Working through an antibody interface with a Pyrobaculum iron-sulfur protein

The starting design is an antibody Fv whose heavy chain (HC) and light chain (LC) sit against the loops and strands of a putative iron-sulfur protein from Pyrobaculum.

Starting design: VH: QVQLQESGPGLVAPSQSLSITCTVSGFSLTSYDVNWVRQPPGKGLEWLGMIDADGFTLYNSALKSRLSISKDNSKSQVFLKMNSLHTDDTARYYCARDYENGMDYWGQGTTVTVSS VL: DIVLTQSPASLSASVGETVTITCRASGNAYDNLAWYQQKQGKSPQLLVYYADQLADGVPSRFSGSGSGTQYSLKINSLQPDDFGSYYCQHSGLIYTFGGGTKLEIK

Target: MYRVEVLWHRCRGCPHCEEATPLFKVVETSQGPKAVVRGAKAAVVGSEELYEVLKAQNRCPSGGIVIKPLRPWIIEP

The two are predicted to dock like this:
């Protein structure tokens, strides 16, 4: 299981991620067009979907798609 | 320790504006998103909106025209403003930290009563 | 917007019983579903996120399951401290809550 997140501060609303896989869409927001993954800024995907997410990540010109293993690793001071 | 605390006006007249401050500690507002949620007396939870770590805002579709969320990262404060209050805006208002698309830490909430 | 319908709206159960609360989404929620417990007079507490991931400090007698439009929270071996209200919540572009389930312990 992997967490996939779109970093909206990097996202320019380019069509490349939604062209790579139907897991992504570009939608209008109050701050312009932004990519979403499965209708959200972040979503969980399984191993069978990882290749499709990597295709979208590789095509993102701004490095706006982050993939990491699903873990509750929050270290607070 | 992660903590959130809401501070609001208590009693507000209809047609006026509501302003609530959420003061956070134990985490950075540049690293975590913060949600606003309300609960009318004896009723369920209603999500109002959020501000993400980068300052982007999202709002409940039905309330979007009346809501504004902002923050001051250096003061560790998140602000909720709601305009054009009605009596059915009477509720307990919470701020909550977003964690992996769940809200893992909540403030104790502040009660706002909208009454003439 | 995804609408969440919780069932049942209320139930009563005895200590030691197993109960299941369901949450139906009006469209595919993609496992972006959380469960919260709210004891009377208290703030909500996160139990489950991403449909089946148990939050830190939550007893293992709680479990989440489901996919697509159908999700469940199961509580094994009910304890007296488990009474209160339970809410599901979807994290789409906007967040939505279910209507809640009130659990009363006999």
């Amino acid at each position: 299981m992997y967490r996939v997140e779109v970093l909206w501060h990097r996202c320019r609303g380019c069509p490349h991620c939604e062209e790579a896989t139907p897991l992504f869409k570009v939608v209008e927001t109050s701050q312009g067009p932004k990519a979403v993954v499965r209708g959200a800024k972040a979503a969980v995907v399984g191993s069978e979907e990882l290749y499709e997410v990597l295709k979208a990540q590789n095509r993102c010109p701004s490095g706006g798609i982050v993939i990491k293993p699903l873990r509750p690793w929050i270290i607070e001071p | 320790q992660v903590q959130l605390q809401e501070s609001g006006p208590g009693l507000v007249a209809p047609s006026q504006s509501l302003s609530i401050t959420c003061t956070v500690s134990g985490f950075s507002l540049t690293s975590y998103d913060v949600n606003w949620v309300r609960q009318p007396p004896g009723k369920g939870l209603e999500w109002l909106g959020m501000i993400d770590a980068d300052g982007f805002t999202l709002y409940n579709s039905a309330l979007k025209s009346r809501l504004s969320i902002s923050k001051d990262n250096s003061k560790s404060q998140v602000f909720l403003k709601m305009n054009s209050l009605h009596t059915d805006d009477t509720a307990r208002y919470y701020c909550a930290r977003d964690y992996e698309n769940g809200m893992d830490y909540w403030g104790q909430g502040t009660t706002v009563t909208v009454s003439s | 917007d995804i609408v969440l319908t919780q069932s049942p709206a209320s139930l009563s159960a005895s200590v030691g019983e197993t109960v299941t609360i369901t949450c139906r989404a009006s469209g595919n929620a993609y496992d972006n579903l959380a469960w919260y417990q709210q004891k009377q007079g208290k703030s909500p507490q996160l139990l489950v996120y991403y449909a089946d991931q148990l939050a830190d400090g939550v007893p293992s007698r709680f479990s989440g399951s489901g996919s697509g439009t159908q999700y469940s929270l199961k509580i094994n071996s009910l304890q007296p401290d488990d009474f209160g209200s339970y809410y599901c919540q979807h994290s789409g572009l906007i967040y939505t809550f279910g209507g809640g389930t009130k659990l009363e312990i006999k």

Every structure and effect on binding here comes from computation, not experiment. Numbering is sequential along each chain, and residues without HC or LC belong to the target.

HC D52 and HC E100 form salt bridges with K41 and R3, respectively, while HC F56, HC L58 and LC L93 gather around W8. Each candidate below is made from, and compared with, the best design so far, called the parent.

Problem: LC D31 has no steady target contact, and LC Q53 grazes L70. What do LC D31G and LC Q53R do?

Solution: Predicted binding is about the same, so the parent stays. The arginine rests against L70, apparently adding little.

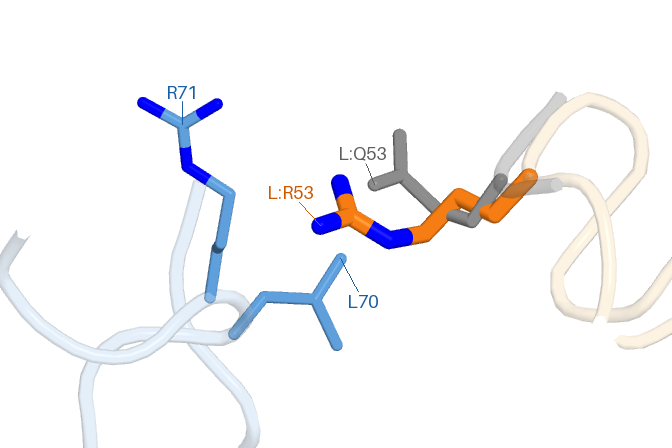
LC Q53R near L70 and R71, with the old side chain gray, the new one orange and target residues blue. Here and below, any dashes link polar atoms that lie close in one sampled model; the text goes by what most predictions agree on, which may be fewer bonds.

Problem: LC Y50 hydrogen-bonds to R3 and lies against V44 and L70, while HC Y32 and HC G55 lack steady contacts. How does LC Y50N fare with HC Y32F and HC G55K?

Solution: This is a predicted loss, and the candidate cannot be placed reliably. Asparagine may be too small and polar for that hydrophobic patch, though the other replacements could contribute.

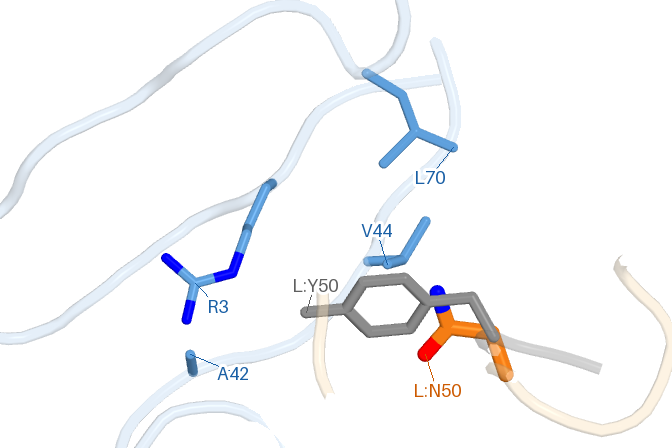
LC Y50N beside R3, V44 and L70.

Problem: HC Y99 brushes R71, and HC N101 hydrogen-bonds to the A42 backbone. What follows from HC Y99V and HC N101W?

Solution: A predicted loss follows, with the binding geometry uncertain. Bulky tryptophan may be unable to reproduce the small amide's backbone bond.

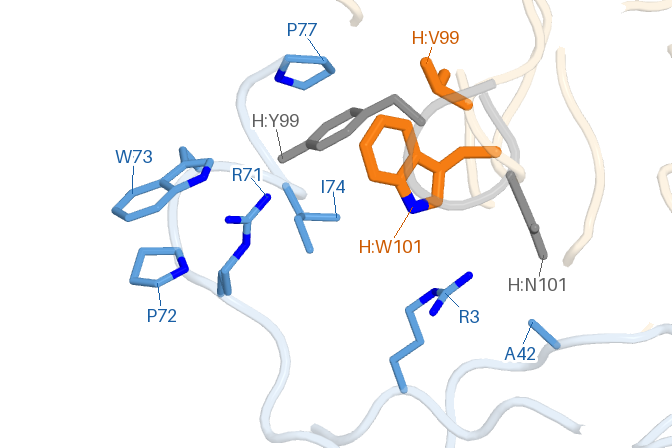
HC N101W and HC Y99V near A42 and R71.

Problem: HC L58 leans on W8. What if HC L58R joins HC Y32S and HC Y99R, at two positions with little or no contact?

Solution: The prediction holds level, and the parent is kept. HC R58 touches W8 and K41, while HC R99 skims I74, E76 and P77. Arginine's hydrocarbon stem probably stands in for leucine.

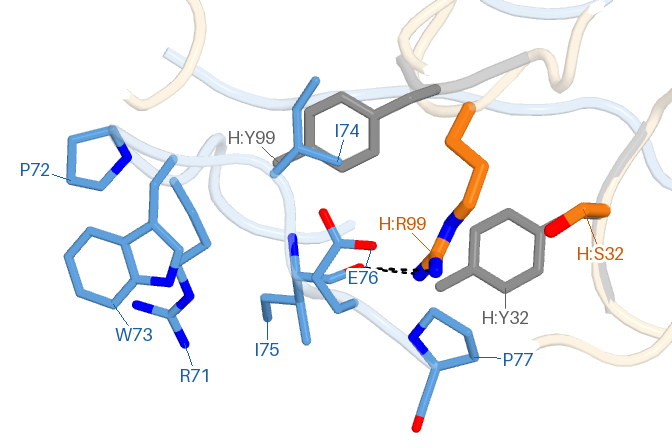
HC Y99R and HC Y32S near I74, E76 and P77.

Problem: HC Y32 still lacks a steady partner, and HC Y99 just reaches R71. What about HC Y32G with HC Y99T?

Solution: The pair brings a predicted loss and no dependable placement. The sparse original contacts do not explain it.

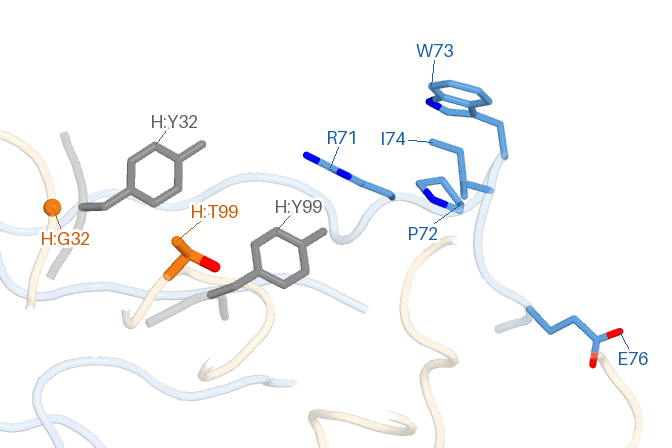
HC Y99T and HC Y32G near R71, W73 and I74.

Problem: HC D54 hydrogen-bonds to H9, and HC F56 touches W8, H9 and Q31. How do HC D54N and HC F56P compare?

Solution: They give a predicted gain, making this candidate the parent. HC N54 contacts H9 without the hydrogen bond, and HC P56 meets W8 and Q31. Proline may stiffen the loop helpfully, but neither replacement is tested alone.

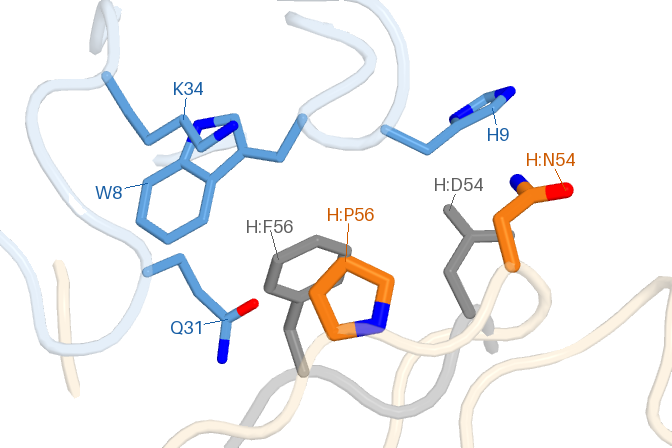
HC F56P and HC D54N beside W8, H9 and Q31.

Problem: The HC T57 backbone hydrogen-bonds to Q31, while LC D56 has no lasting contact. What comes of HC T57W and LC D56T?

Solution: The result is a predicted loss. The antibody shifts, HC W57 only brushes S30 and Q31, and LC T56 grazes I74. The large ring may displace the loop, costing its backbone bond.

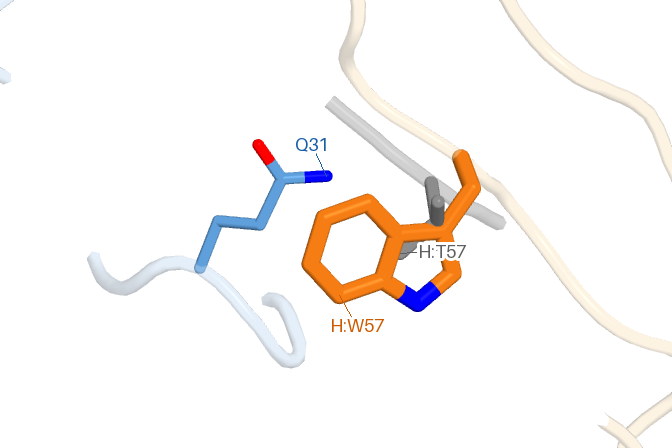
HC T57W near Q31.

Problem: LC Y50 still engages R3, V44 and L70. What happens when LC Y50F removes its hydroxyl and LC D56L replaces the unengaged aspartate?

Solution: The candidate shows a predicted loss. LC F50 keeps only V44, while LC L56 reaches I75. Giving up the R3 bond and L70 contact may outweigh that addition.

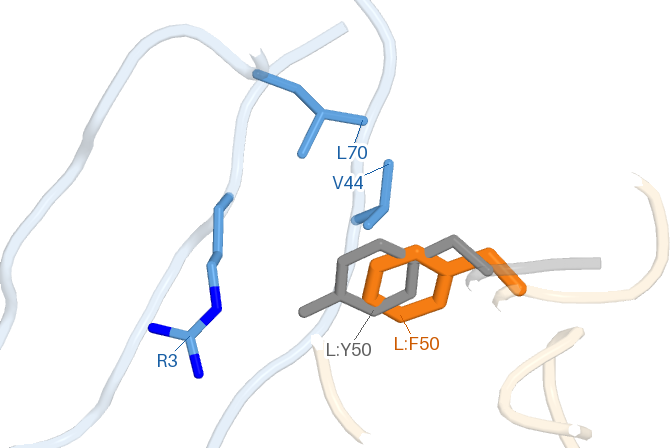
LC Y50F beside R3, V44 and L70.

Problem: HC N54 rests on H9, and LC D52 has no steady partner. What do HC N54G and LC D52S change?

Solution: Predicted binding hardly moves, so neither is kept. Contact with H9 fades while LC Y49 gains a hydrogen bond to R71, possibly an even trade.

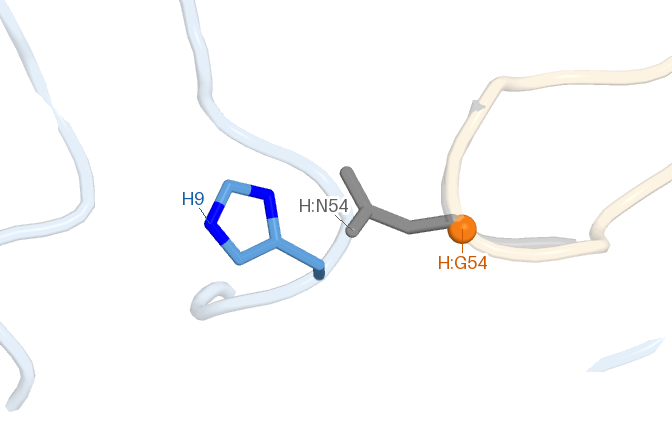
HC N54G near H9, with the parent laid onto the candidate's pose.

Problem: LC Y30 lies against R38, while LC N32 lightly touches R38, A40 and A42 through V44. How do LC Y30D and LC N32Q fare?

Solution: A predicted gain carries both into the parent. LC D30 forms a salt bridge with R38, LC Q32 hydrogen-bonds to the R38 and A42 backbones, and LC Y50 picks up A43. Complementary charge and glutamine's longer reach could both help.

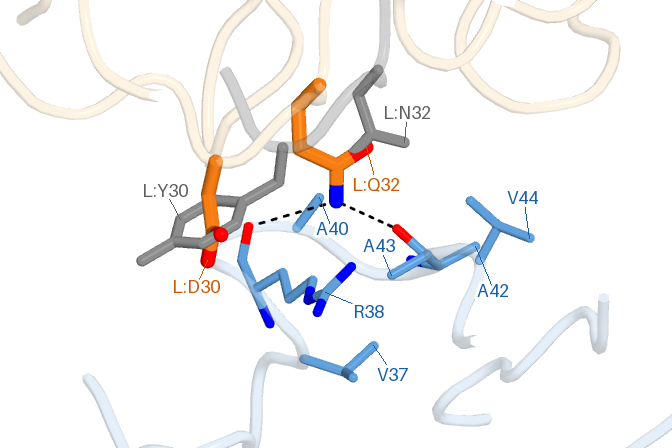
LC N32Q and LC Y30D beside R38 and A42.

Problem: LC L93 touches W8 and V27 and bonds to G39, backbone to backbone. LC A55 and LC I94 lack steady contacts. What results from LC A55L, LC L93Y and LC I94P?

Solution: Together they yield a predicted gain and are carried forward. LC Y93 meets W8 and A40 and keeps the G39 bond. HC packing around W8 and T29 increases, although the R38 salt bridge and the HC T57 bond to Q31 disappear. The tyrosine and its neighboring proline may seat the loops better around W8.

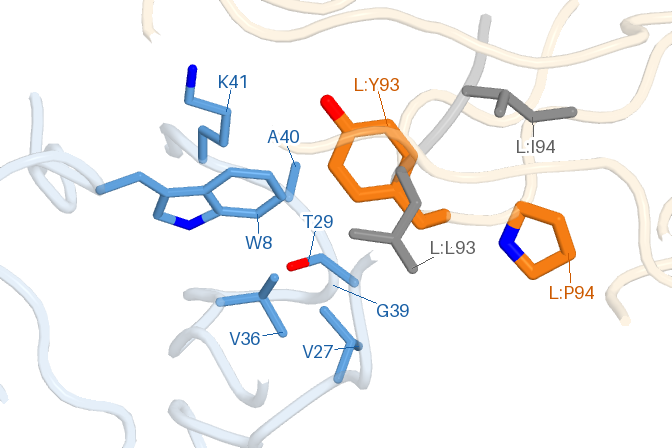
LC L93Y and LC I94P near W8, G39 and A40.

Problem: LC D30 bonds to R38 through its own backbone, LC Y50 now covers A43 and V44, and LC Y93 touches W8 and A40. What about LC D30S, LC Y50W and LC Y93H?

Solution: They produce a predicted loss. LC W50 spreads onto R3, A42 and L70, and LC D31 pairs with R38. However, LC S30 lacks the backbone bond and LC H93 keeps only its G39 bond, suggesting that the surrendered contacts matter more.

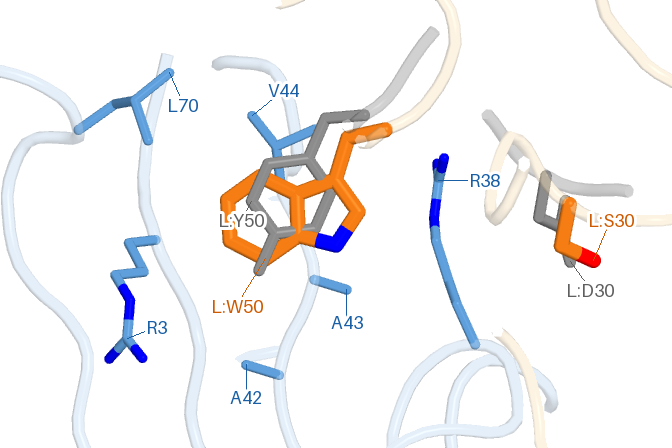
LC Y50W and LC D30S near R3, R38 and V44.

Problem: HC G102 has no stable contact, LC D31 skims R38, and LC Q53 skims L70. What is the effect of HC G102A, LC D31N and LC Q53N?

Solution: The prediction is essentially unchanged, and the parent stands. None of the new residues holds a contact, though HC N101 gains one with A40. Those glancing touches seem dispensable.

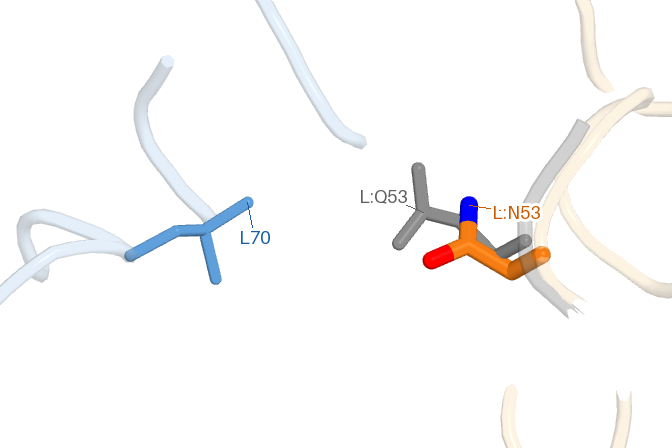
LC Q53N near L70.

Problem: HC D33 now forms a salt bridge with K41, and HC L58 sits against W8 and T29. How does a candidate with HC D33Q and HC L58F do?

Solution: It suffers a large predicted loss, with no trustworthy pose. Glutamine removes a charge facing K41, and phenylalanine might crowd W8. Either could be responsible.

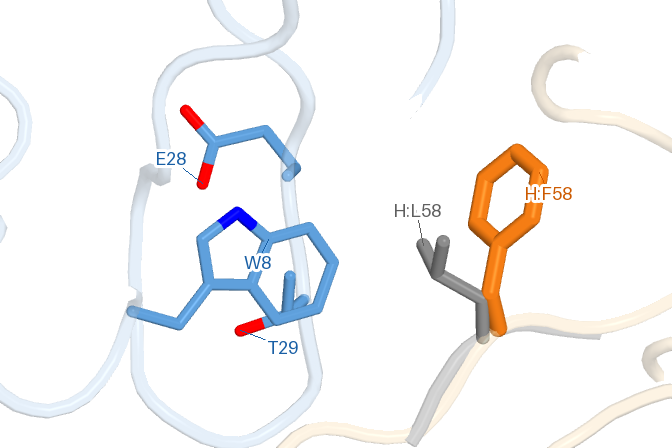
HC L58F near W8 and T29, with the candidate laid onto the parent's pose.

Problem: HC N101 bonds to the A42 backbone, HC G55 grazes S30 and Q31, and LC S91 grazes A40. What do HC N101Q, HC G55K and LC S91G bring?

Solution: They bring a large predicted loss. HC Q101 touches A40 and A42 without the hydrogen bond, and LC Q32 also loses its A42 bond, although the R38 salt bridge returns. The other replacements keep their light contacts. Like tryptophan earlier, glutamine may be too large here.

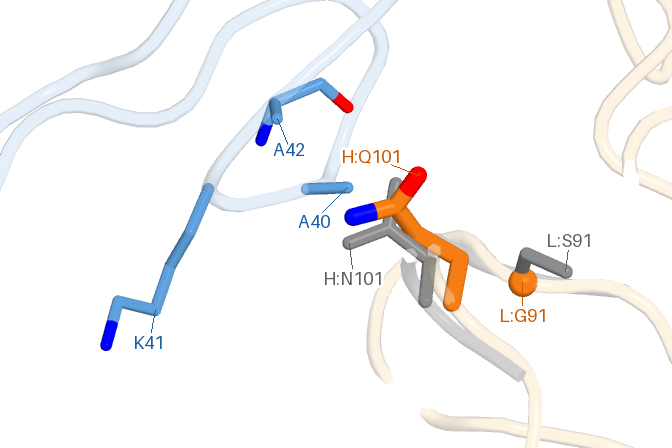
HC N101Q and LC S91G beside A40, K41 and A42.

Problem: HC D33 pairs with K41, and LC Y93 engages W8, G39 and A40. What happens with HC D33E and LC Y93V?

Solution: The predicted loss is large. HC E33 keeps the salt bridge, and LC V93 touches W8 and T29, but the G39 bond disappears, as does the backbone pairing of HC T57 with S30. Despite new contacts elsewhere, the longer acid or branched valine may misalign the loops.

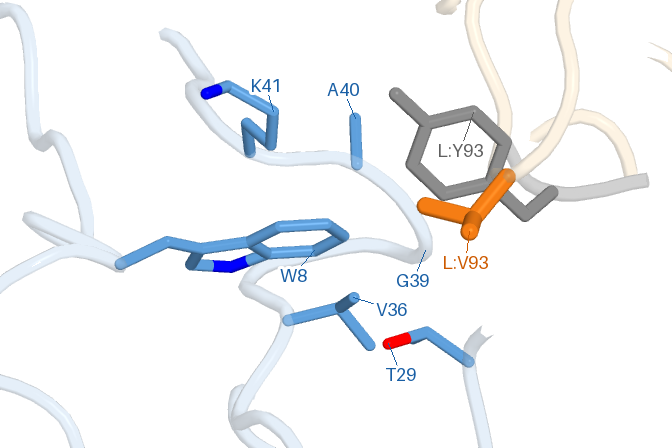
LC Y93V near W8, T29 and G39.

The best design carries HC D54N, HC F56P, LC Y30D, LC N32Q, LC A55L, LC L93Y and LC I94P. It shows a large predicted gain over the start, with a confidently modelled interface.

Final design: VH: QVQLQESGPGLVAPSQSLSITCTVSGFSLTSYDVNWVRQPPGKGLEWLGMIDANGPTLYNSALKSRLSISKDNSKSQVFLKMNSLHTDDTARYYCARDYENGMDYWGQGTTVTVSS VL: DIVLTQSPASLSASVGETVTITCRASGNADDQLAWYQQKQGKSPQLLVYYADQLLDGVPSRFSGSGSGTQYSLKINSLQPDDFGSYYCQHSGYPYTFGGGTKLEIK

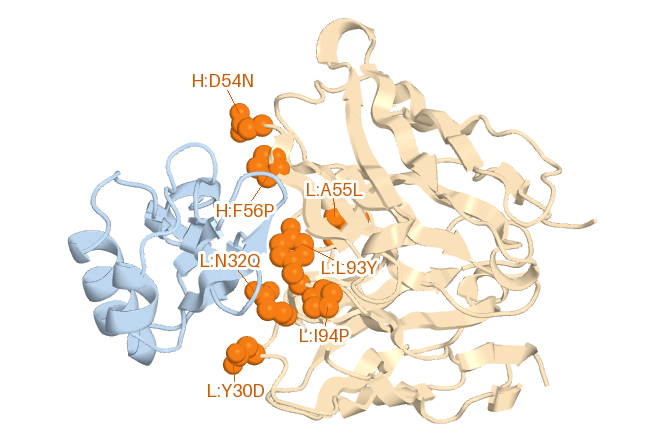
The final complex, with the target pale blue, the antibody pale orange and replaced side chains as orange spheres.

For this target, the predictions favor acids facing basic residues: HC D33 and HC D52 at K41, and HC E100 at R3. They favor amides sized to reach the target backbone, HC N101 at A42 and LC Q32 at R38 and A42, along with backbone bonds from LC D30 to R38, HC T57 to S30 and LC Y93 to G39. Nonpolar packing comes from HC P56, HC L58 and LC Y93 around W8, and from LC Y50 over A43 and V44.

Because replacements come in groups, individual blame is uncertain. Still, the predictions discourage enlarging HC N101 or HC T57, altering HC D33, replacing LC Y50 or shrinking LC Y93, even when new contacts appear in exchange.